Mutating a minibinder against LmbU

The target was LmbU, from Actinomycetes.

Target sequence: MPFDSCRELGCRVALVANCSAWWLGDWLVYGEEAYDDRYEQAIADTELGYQTLRNYAWVARKLPMSRRRDTLSFGHHAEVAALPNEEQDAWLARAEQLSWSSNKLRRALRAAKVANRRASGDETSAHTRALKIDVPSERHDRWQSAAQQTNCSVADWIIATLDRAASEELNT

Starting binder sequence: GEPELRERERRWAEIARRAAEHPEEIEQVGDELATLKNEVMGSEPDDAEQAGRSFQLLVGMHLLLQANPDLARALSRAERRR

A model of the two together, with the target as the first chain:
């Protein structure tokens, strides 16, 4: 949907309390399509931080306006953004129906992952690998603050950020 | 273009000032913020430099709303009336 159509829908879908992370994400997606690399330089100087903005854009790409639930926060959507479209819709519908917080949704997603690993058999033993890194505390605090602005855990924020960076390096 | 963008930048500065200095005007500030946000989101910047400046307005609005829940609620009410 072109940006003009998104503008019209945005004005009419004003039922959700200020989803300003969506505004930034949608604008970033538009700008990457419409302008050259000087646009990215202008973005890099923002107070909000480049990685946070890239995460907003990633969530906005994964969840088009038509599949967003105005009763749920940006954080709810961020929790499911990595999932296939059908799973995104199912989890968001459940969270909406049961009035779950984004934290409750995150815990339910983790529980489902654990259950799926246990049910999958011996091939799932290489499903995840633990990564441990030591970071200066002030850097961790900055990452924690950025994650809180997107209403997600610092771990989920880190994973999303690194996935996007890896995709950019691999040109995917 | 440039004249419209400069006008939006002036309006943003005034909104930010009124939100800080005149909490009794929160409903009016919320209405003006809703109008300005919709104008920025619907604008078509002439080039990357103007697009970046428009984005800076949205970043400022985002940060203000994060810091000011009363304004965020006023904005939500203004959006519902539209």

All structures and effects on binding described here were computed, and none was measured in a laboratory.

1. The binder carrying N38→T in helix 2 and S43→A in the following loop was scored against the parent sequence, and its predicted binding was judged worse. Position 38 made no consistent contact with either side chain. S43 had grazed the target's F3 and W27, whereas alanine grazed only W27. Such small differences did not explain the result, although threonine suits helices poorly and may have strained the binder itself. The parent sequence was kept.

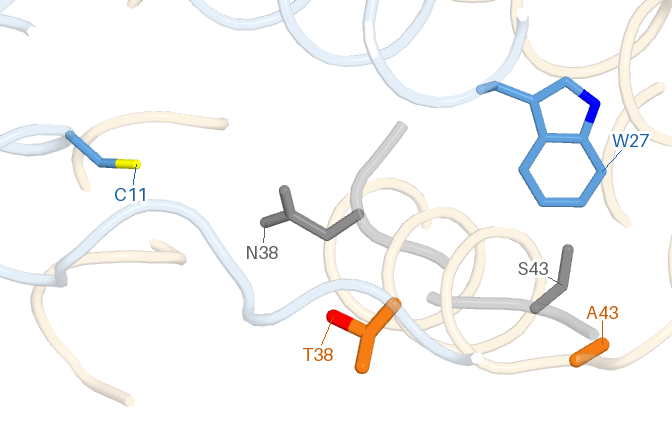
S43→A and N38→T with target C11 and W27, with old side chains in gray, new ones in orange and target residues in blue. These views use one predicted model apiece and draw its polar contacts as dashes; the text counts only contacts that most of the models share.

2. The design with M41→Q in helix 2 and M61→L in helix 3 was flagged as probably binding far more loosely than the parent sequence. Both methionines had rested against the target's W23, and M41 also against F3. The variant could not be placed reliably on the target. Methionine is flexible and nonpolar, and moulds well to aromatic rings, so a polar glutamine or a branched leucine may have fitted less well. Neither was carried forward.

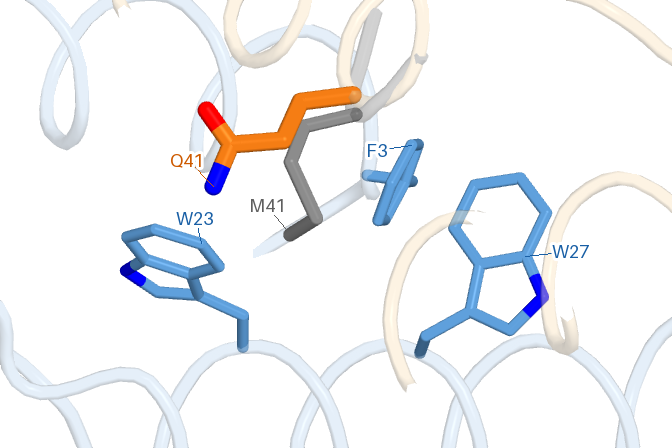
M41→Q with target F3, W23 and W27, the variant overlaid on the earlier design's pose.

3. For K37→L in helix 2 with S54→W in helix 3, the computation gave weaker binding. Binder position 37 still lay against the target's W23, position 54 still lay against W27, and the binder's M41 gained a contact with target G10. These contacts offered no clear cause, but added hydrophobic bulk beside the tryptophans had not paid off in this combination. Both mutations were dropped.

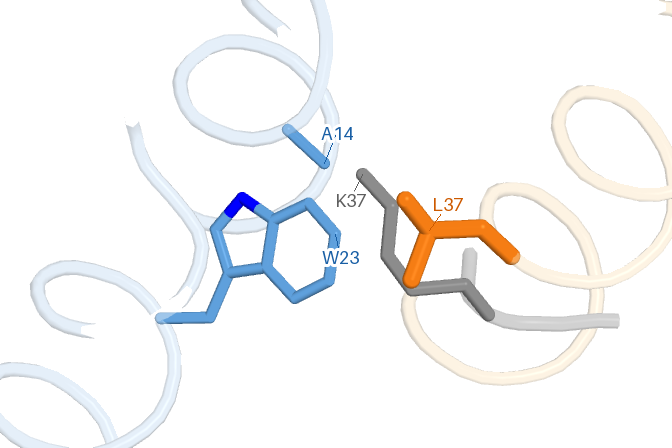
K37→L with target A14 and W23.

4. Compared with the parent sequence, G42→E in helix 2 with H62→N in helix 3 was predicted to bind far worse. G42 had only brushed the target's F3, but H62 had hydrogen-bonded to target S20 and Y56 while nestling among A21, L24 and L48. No dependable binding arrangement emerged. Asparagine can form hydrogen bonds but lacks the reach and flat ring of histidine, making it the likelier cause, although the new glutamate could not be excluded. The parent sequence stood.

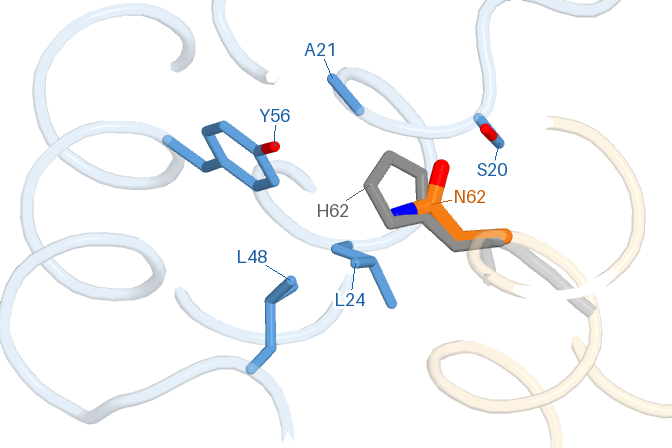
H62→N with target S20, A21, L24, L48 and Y56, the variant overlaid on the earlier design's pose.

5. A binder carrying S43→A in the loop and L58→I in helix 3 underperformed the parent sequence in predicted binding. L58 had leaned on the target's W27, and the variant's position on the target was uncertain. Isoleucine branches closer to the backbone than leucine and may have met the ring less well. However, S43→A had also appeared in design 1, so the two effects could not be separated. Neither was retained.

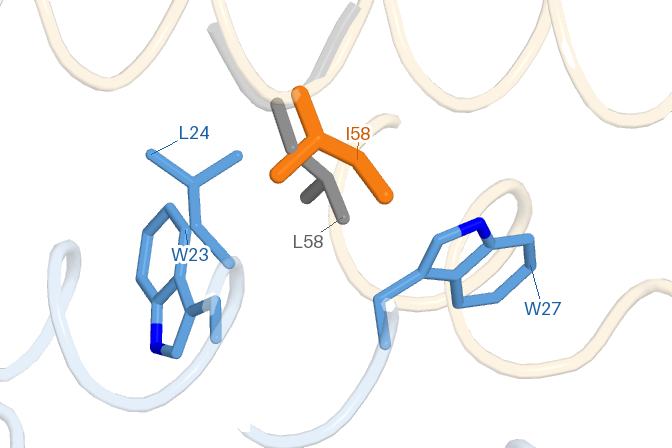
L58→I with target W23, L24 and W27.

6. The pair L75→A and E79→M, both in helix 4, was scored next, and its predicted binding was judged better. Alanine gave up the contact that L75 had made with the target's W23. M79 took up that tryptophan instead, where E79 had only skimmed target G10 and C11. The smaller residue plausibly made room for a long nonpolar one to reach the ring. The binder's A51 also gained a backbone hydrogen bond to W27, and its Q56 switched hydrogen-bond partners from the backbone of target A42 to that of D45. This design became the parent sequence.

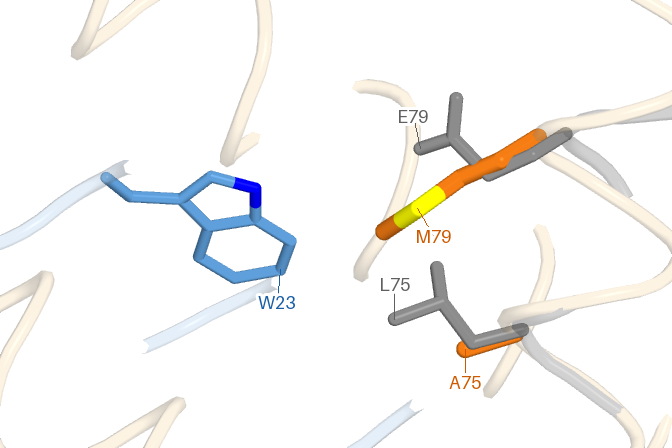
E79→M and L75→A with target W23, the old binder overlaid on the new pose.

7. D47→E in the loop with L58→I in helix 3 was flagged as probably far looser in binding than the new parent sequence. D47 had made only glancing contact with the target's Y35, while L58 had lain against W27. As with the earlier isoleucine variant, no reliable complex was obtained. The repetition cast suspicion on L58→I, though it was never tried alone. Both mutations were discarded.

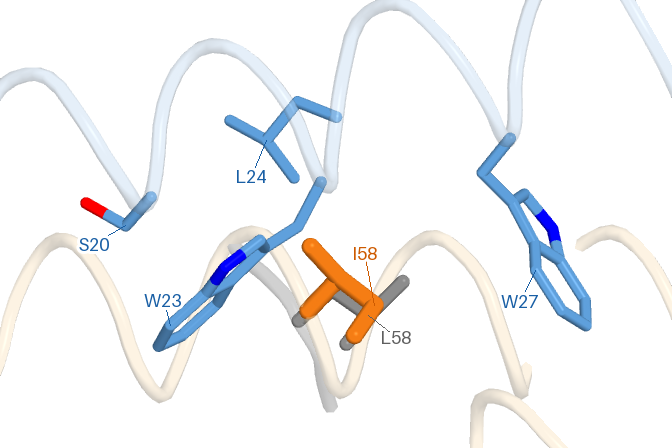
L58→I with target S20, W23, L24 and W27, the variant overlaid on the earlier design's pose.

8. Tighter binding was computed for A48→P with Q56→K, both in helix 3. In the parent sequence, A48 had contacted the target's R38 and Y39, and proline reached Y35 as well. Proline is well tolerated at the start of a helix, and its ring pairs readily with tyrosines. K56 lost the hydrogen bond that glutamine had made to the backbone of target D45 and only brushed A42, D45 and T46, though its charge may have suited that acidic loop. The contacts pointed toward proline without isolating it, and both mutations entered the parent sequence.

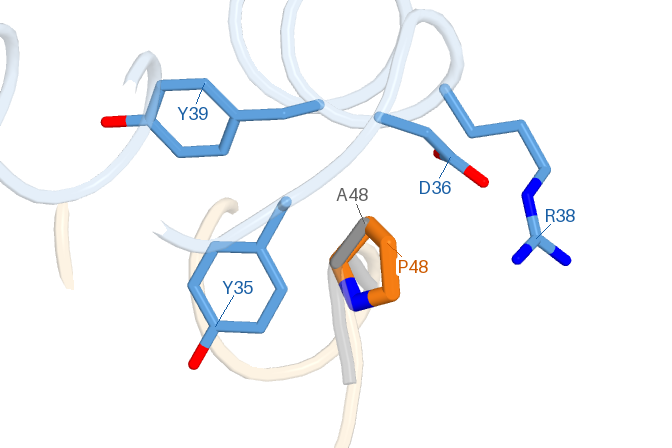
A48→P with target Y35, D36, R38 and Y39.

9. Against that parent sequence, F55→L with K56→P in helix 3 was predicted to be far worse. F55 had filled a hydrophobic pocket formed by the target's L24, W27, L28, I43, T46 and L53, whereas K56 had been peripheral. The variant found no trustworthy placement. Leucine would fill less of the pocket, and proline in mid-helix disrupts backbone hydrogen bonding, so either could have been responsible. Neither was kept.

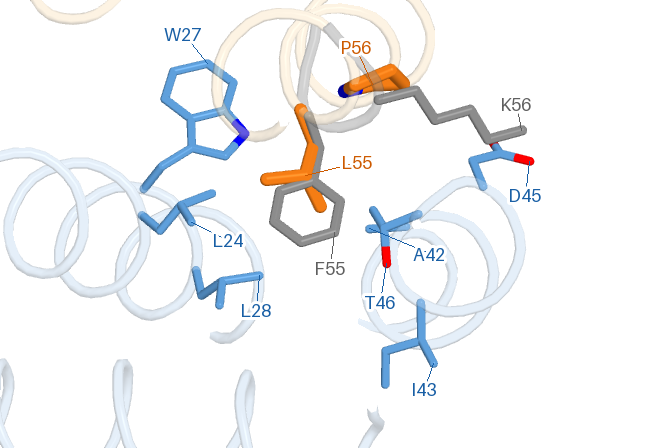
F55→L and K56→P with target L24, W27, L28, A42, I43, D45 and T46.

10. The binder with L33→V in helix 2 and D47→M in the loop fell far short of the parent sequence in modelled binding. Valine grazed the target's W23 as leucine had, while methionine lost the light contact of D47 with Y35. The binder's P48 also parted from target R38 and Y39, and its H62 lost the hydrogen bond to Y56. Aspartate often caps the start of a helix, a role that could explain the outcomes with both methionine and glutamate, though each came with another mutation. The parent sequence was unchanged.

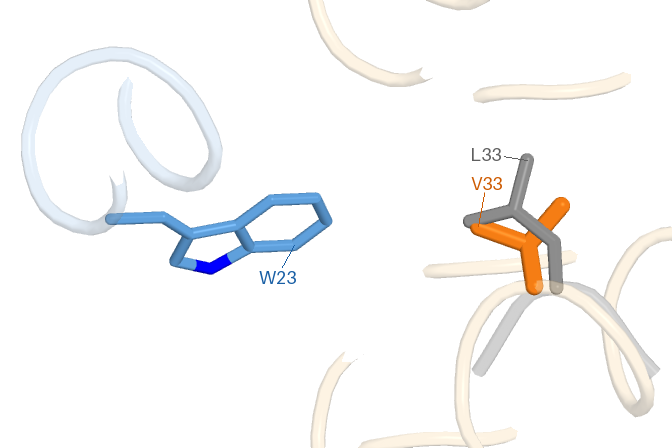
L33→V with target W23.

11. When L58→N in helix 3 and A72→G in helix 4 were scored together, predicted binding was judged far worse. L58 had contacted the target's W27, and A72 had just reached V16. The variant could not be positioned with confidence. Asparagine put a polar amide where leucine had met an aromatic ring, and glycine tends to loosen helices, so both may have contributed. They were rejected.

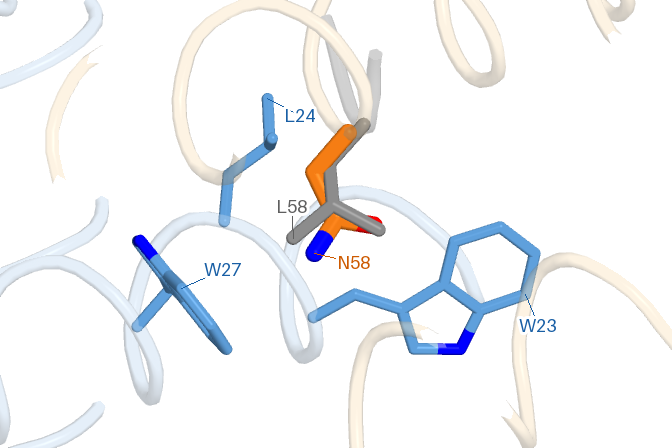
L58→N with target W23, L24 and W27, the variant overlaid on the earlier design's pose.

12. P48→D with G52→A, both in helix 3, was flagged as probably binding much more loosely. Aspartate kept the contact with the target's Y35, lost R38 and Y39, and sat near the like charge of target D37. A52 met target Q41, where glycine had skimmed Y39, A42 and I43. The binder's A51 lost its backbone hydrogen bond to W27. Charge repulsion was a plausible cause, and the pair was not adopted.

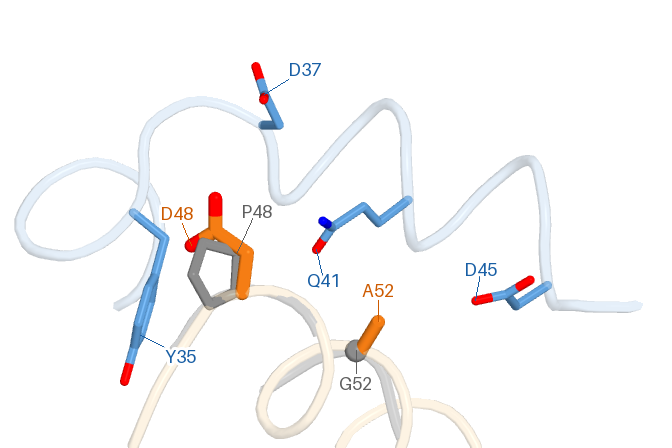
P48→D and G52→A with target Y35, D37, Q41 and D45, the old binder overlaid on the new pose.

13. Much weaker binding was computed for L58→W with H62→L in helix 3, and no credible complex formed. Tryptophan may have been too large for the place L58 had occupied against the target's W27. Leucine could not supply the hydrogen bonds of H62 to target S20 and Y56. Together with design 4, this suggested that position 62 needed both a ring shape and polar atoms. The parent sequence remained.

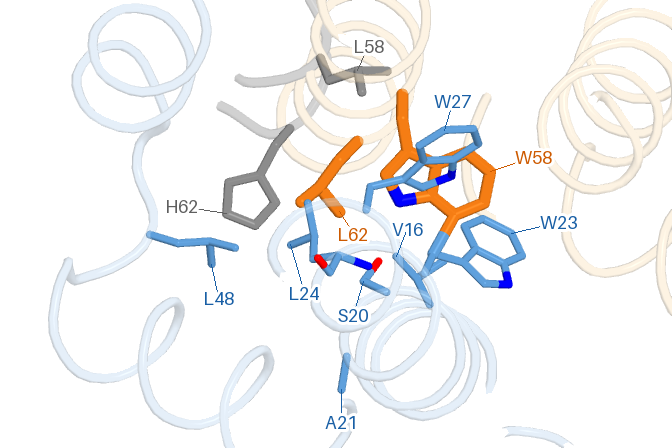
H62→L and L58→W with target V16, S20, A21, W23, L24, W27 and L48.

14. Relative to the parent sequence, P48→D in helix 3 with S76→I in helix 4 was predicted to be far worse. Isoleucine contacted the target's V16 just as serine had. This time aspartate preserved the contacts with target Y35, R38 and Y39, but it lay close to D36, and the binder's A51 again lost its hydrogen bond to W27. In both D48 designs an acid faced a target acid, which strengthened the case for repulsion. Neither mutation was kept.

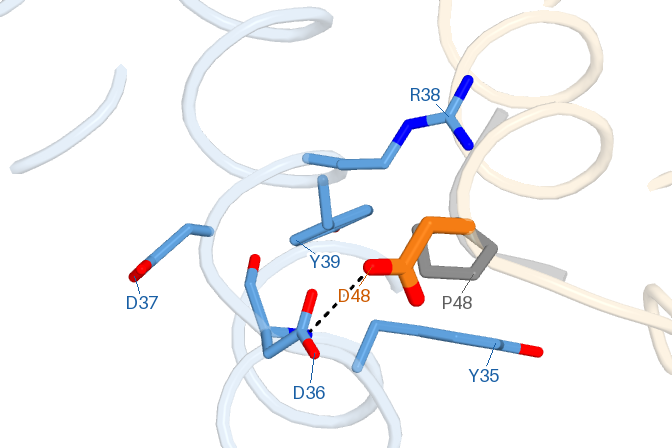
P48→D with target Y35, D36, D37, R38 and Y39.

15. The binder carrying E44→P in the loop and G52→A in helix 3 outperformed the parent sequence in predicted binding. E44 had made no lasting contact, whereas proline settled against the target's W27 and Y30 and may have stiffened the loop. A52 made firm contact with target A42. The binder's L33 and M41 gained packing against W23 and W27, respectively. Its P48 lost target Y35, V59 lost T46, and A51 lost the hydrogen bond to W27, so that bond was apparently dispensable. The tolerance of G52→A here also pointed to aspartate as the problem in design 12. This design became the parent sequence.

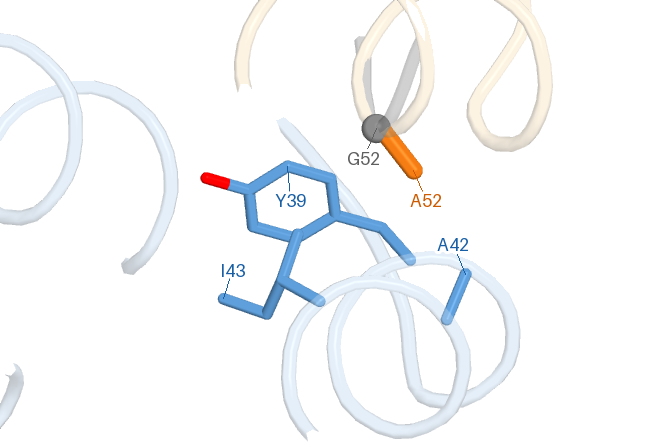
G52→A with target Y39, A42 and I43.

16. P45→F in the loop with R73→I in helix 4 was scored against that sequence, and its predicted binding was judged far worse. Phenylalanine kept the contact with the target's W27 and the backbone hydrogen bond to Y35, and added packing against Y30 and Y35. Isoleucine lost the contact of R73 with target V13. The binder's K56 gained a salt bridge to D45, and its V59 regained T46. These mostly favorable changes did not explain the outcome, though losing the rigidity of proline may have mattered. Both mutations were dropped.

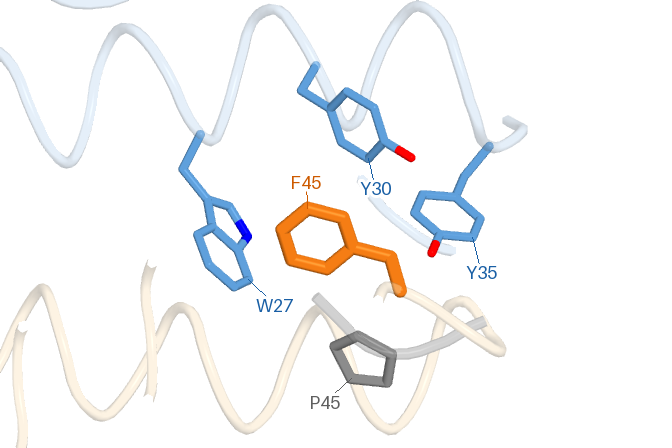
P45→F with target W27, Y30 and Y35.

Design 15 was the best overall, carrying E44→P, A48→P, G52→A, Q56→K, L75→A and E79→M. It had a confidently modelled interface and was predicted to bind far better than the starting binder.

Final binder sequence: GEPELRERERRWAEIARRAAEHPEEIEQVGDELATLKNEVMGSPPDDPEQAARSFKLLVGMHLLLQANPDLARAASRAMRRR

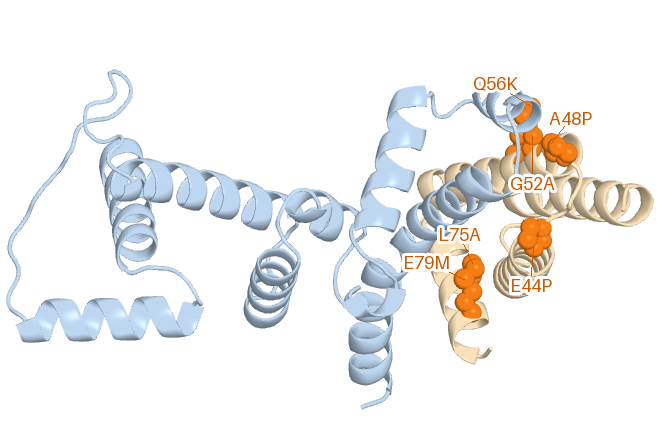
The whole final complex, with the target in pale blue, the binder in pale orange and side chains that differ from the start as orange spheres.

The predictions favored a binder that covered the target's W23 and W27 with largely nonpolar side chains. Binder L33, K37, M41, M61, L65 and M79 surrounded W23, with a small alanine at 75 accompanying M79. Binder V40, M41, P44, P45, S54 and L58 lined W27. Helix 3 carried the core, with an aromatic F55 in the hydrophobic pocket, a leucine at 58, and a histidine at 62 bonding to target S20 and Y56. Prolines at binder positions 44, 45 and 48 suited the tyrosine-rich edge formed by target Y30, Y35 and Y39, and an alanine at 52 fitted against A42.

The predictions disfavored an acid at binder position 48, near target D36 and D37, and proline in the middle of helix 3. Designs that replaced M41, P45, D47, F55, L58, M61 or H62 also fared worse, even with similar side chains. Because mutations always came in pairs, these single-position preferences remained inferences, and extra bulk or extra contacts alone did not ensure better predicted binding.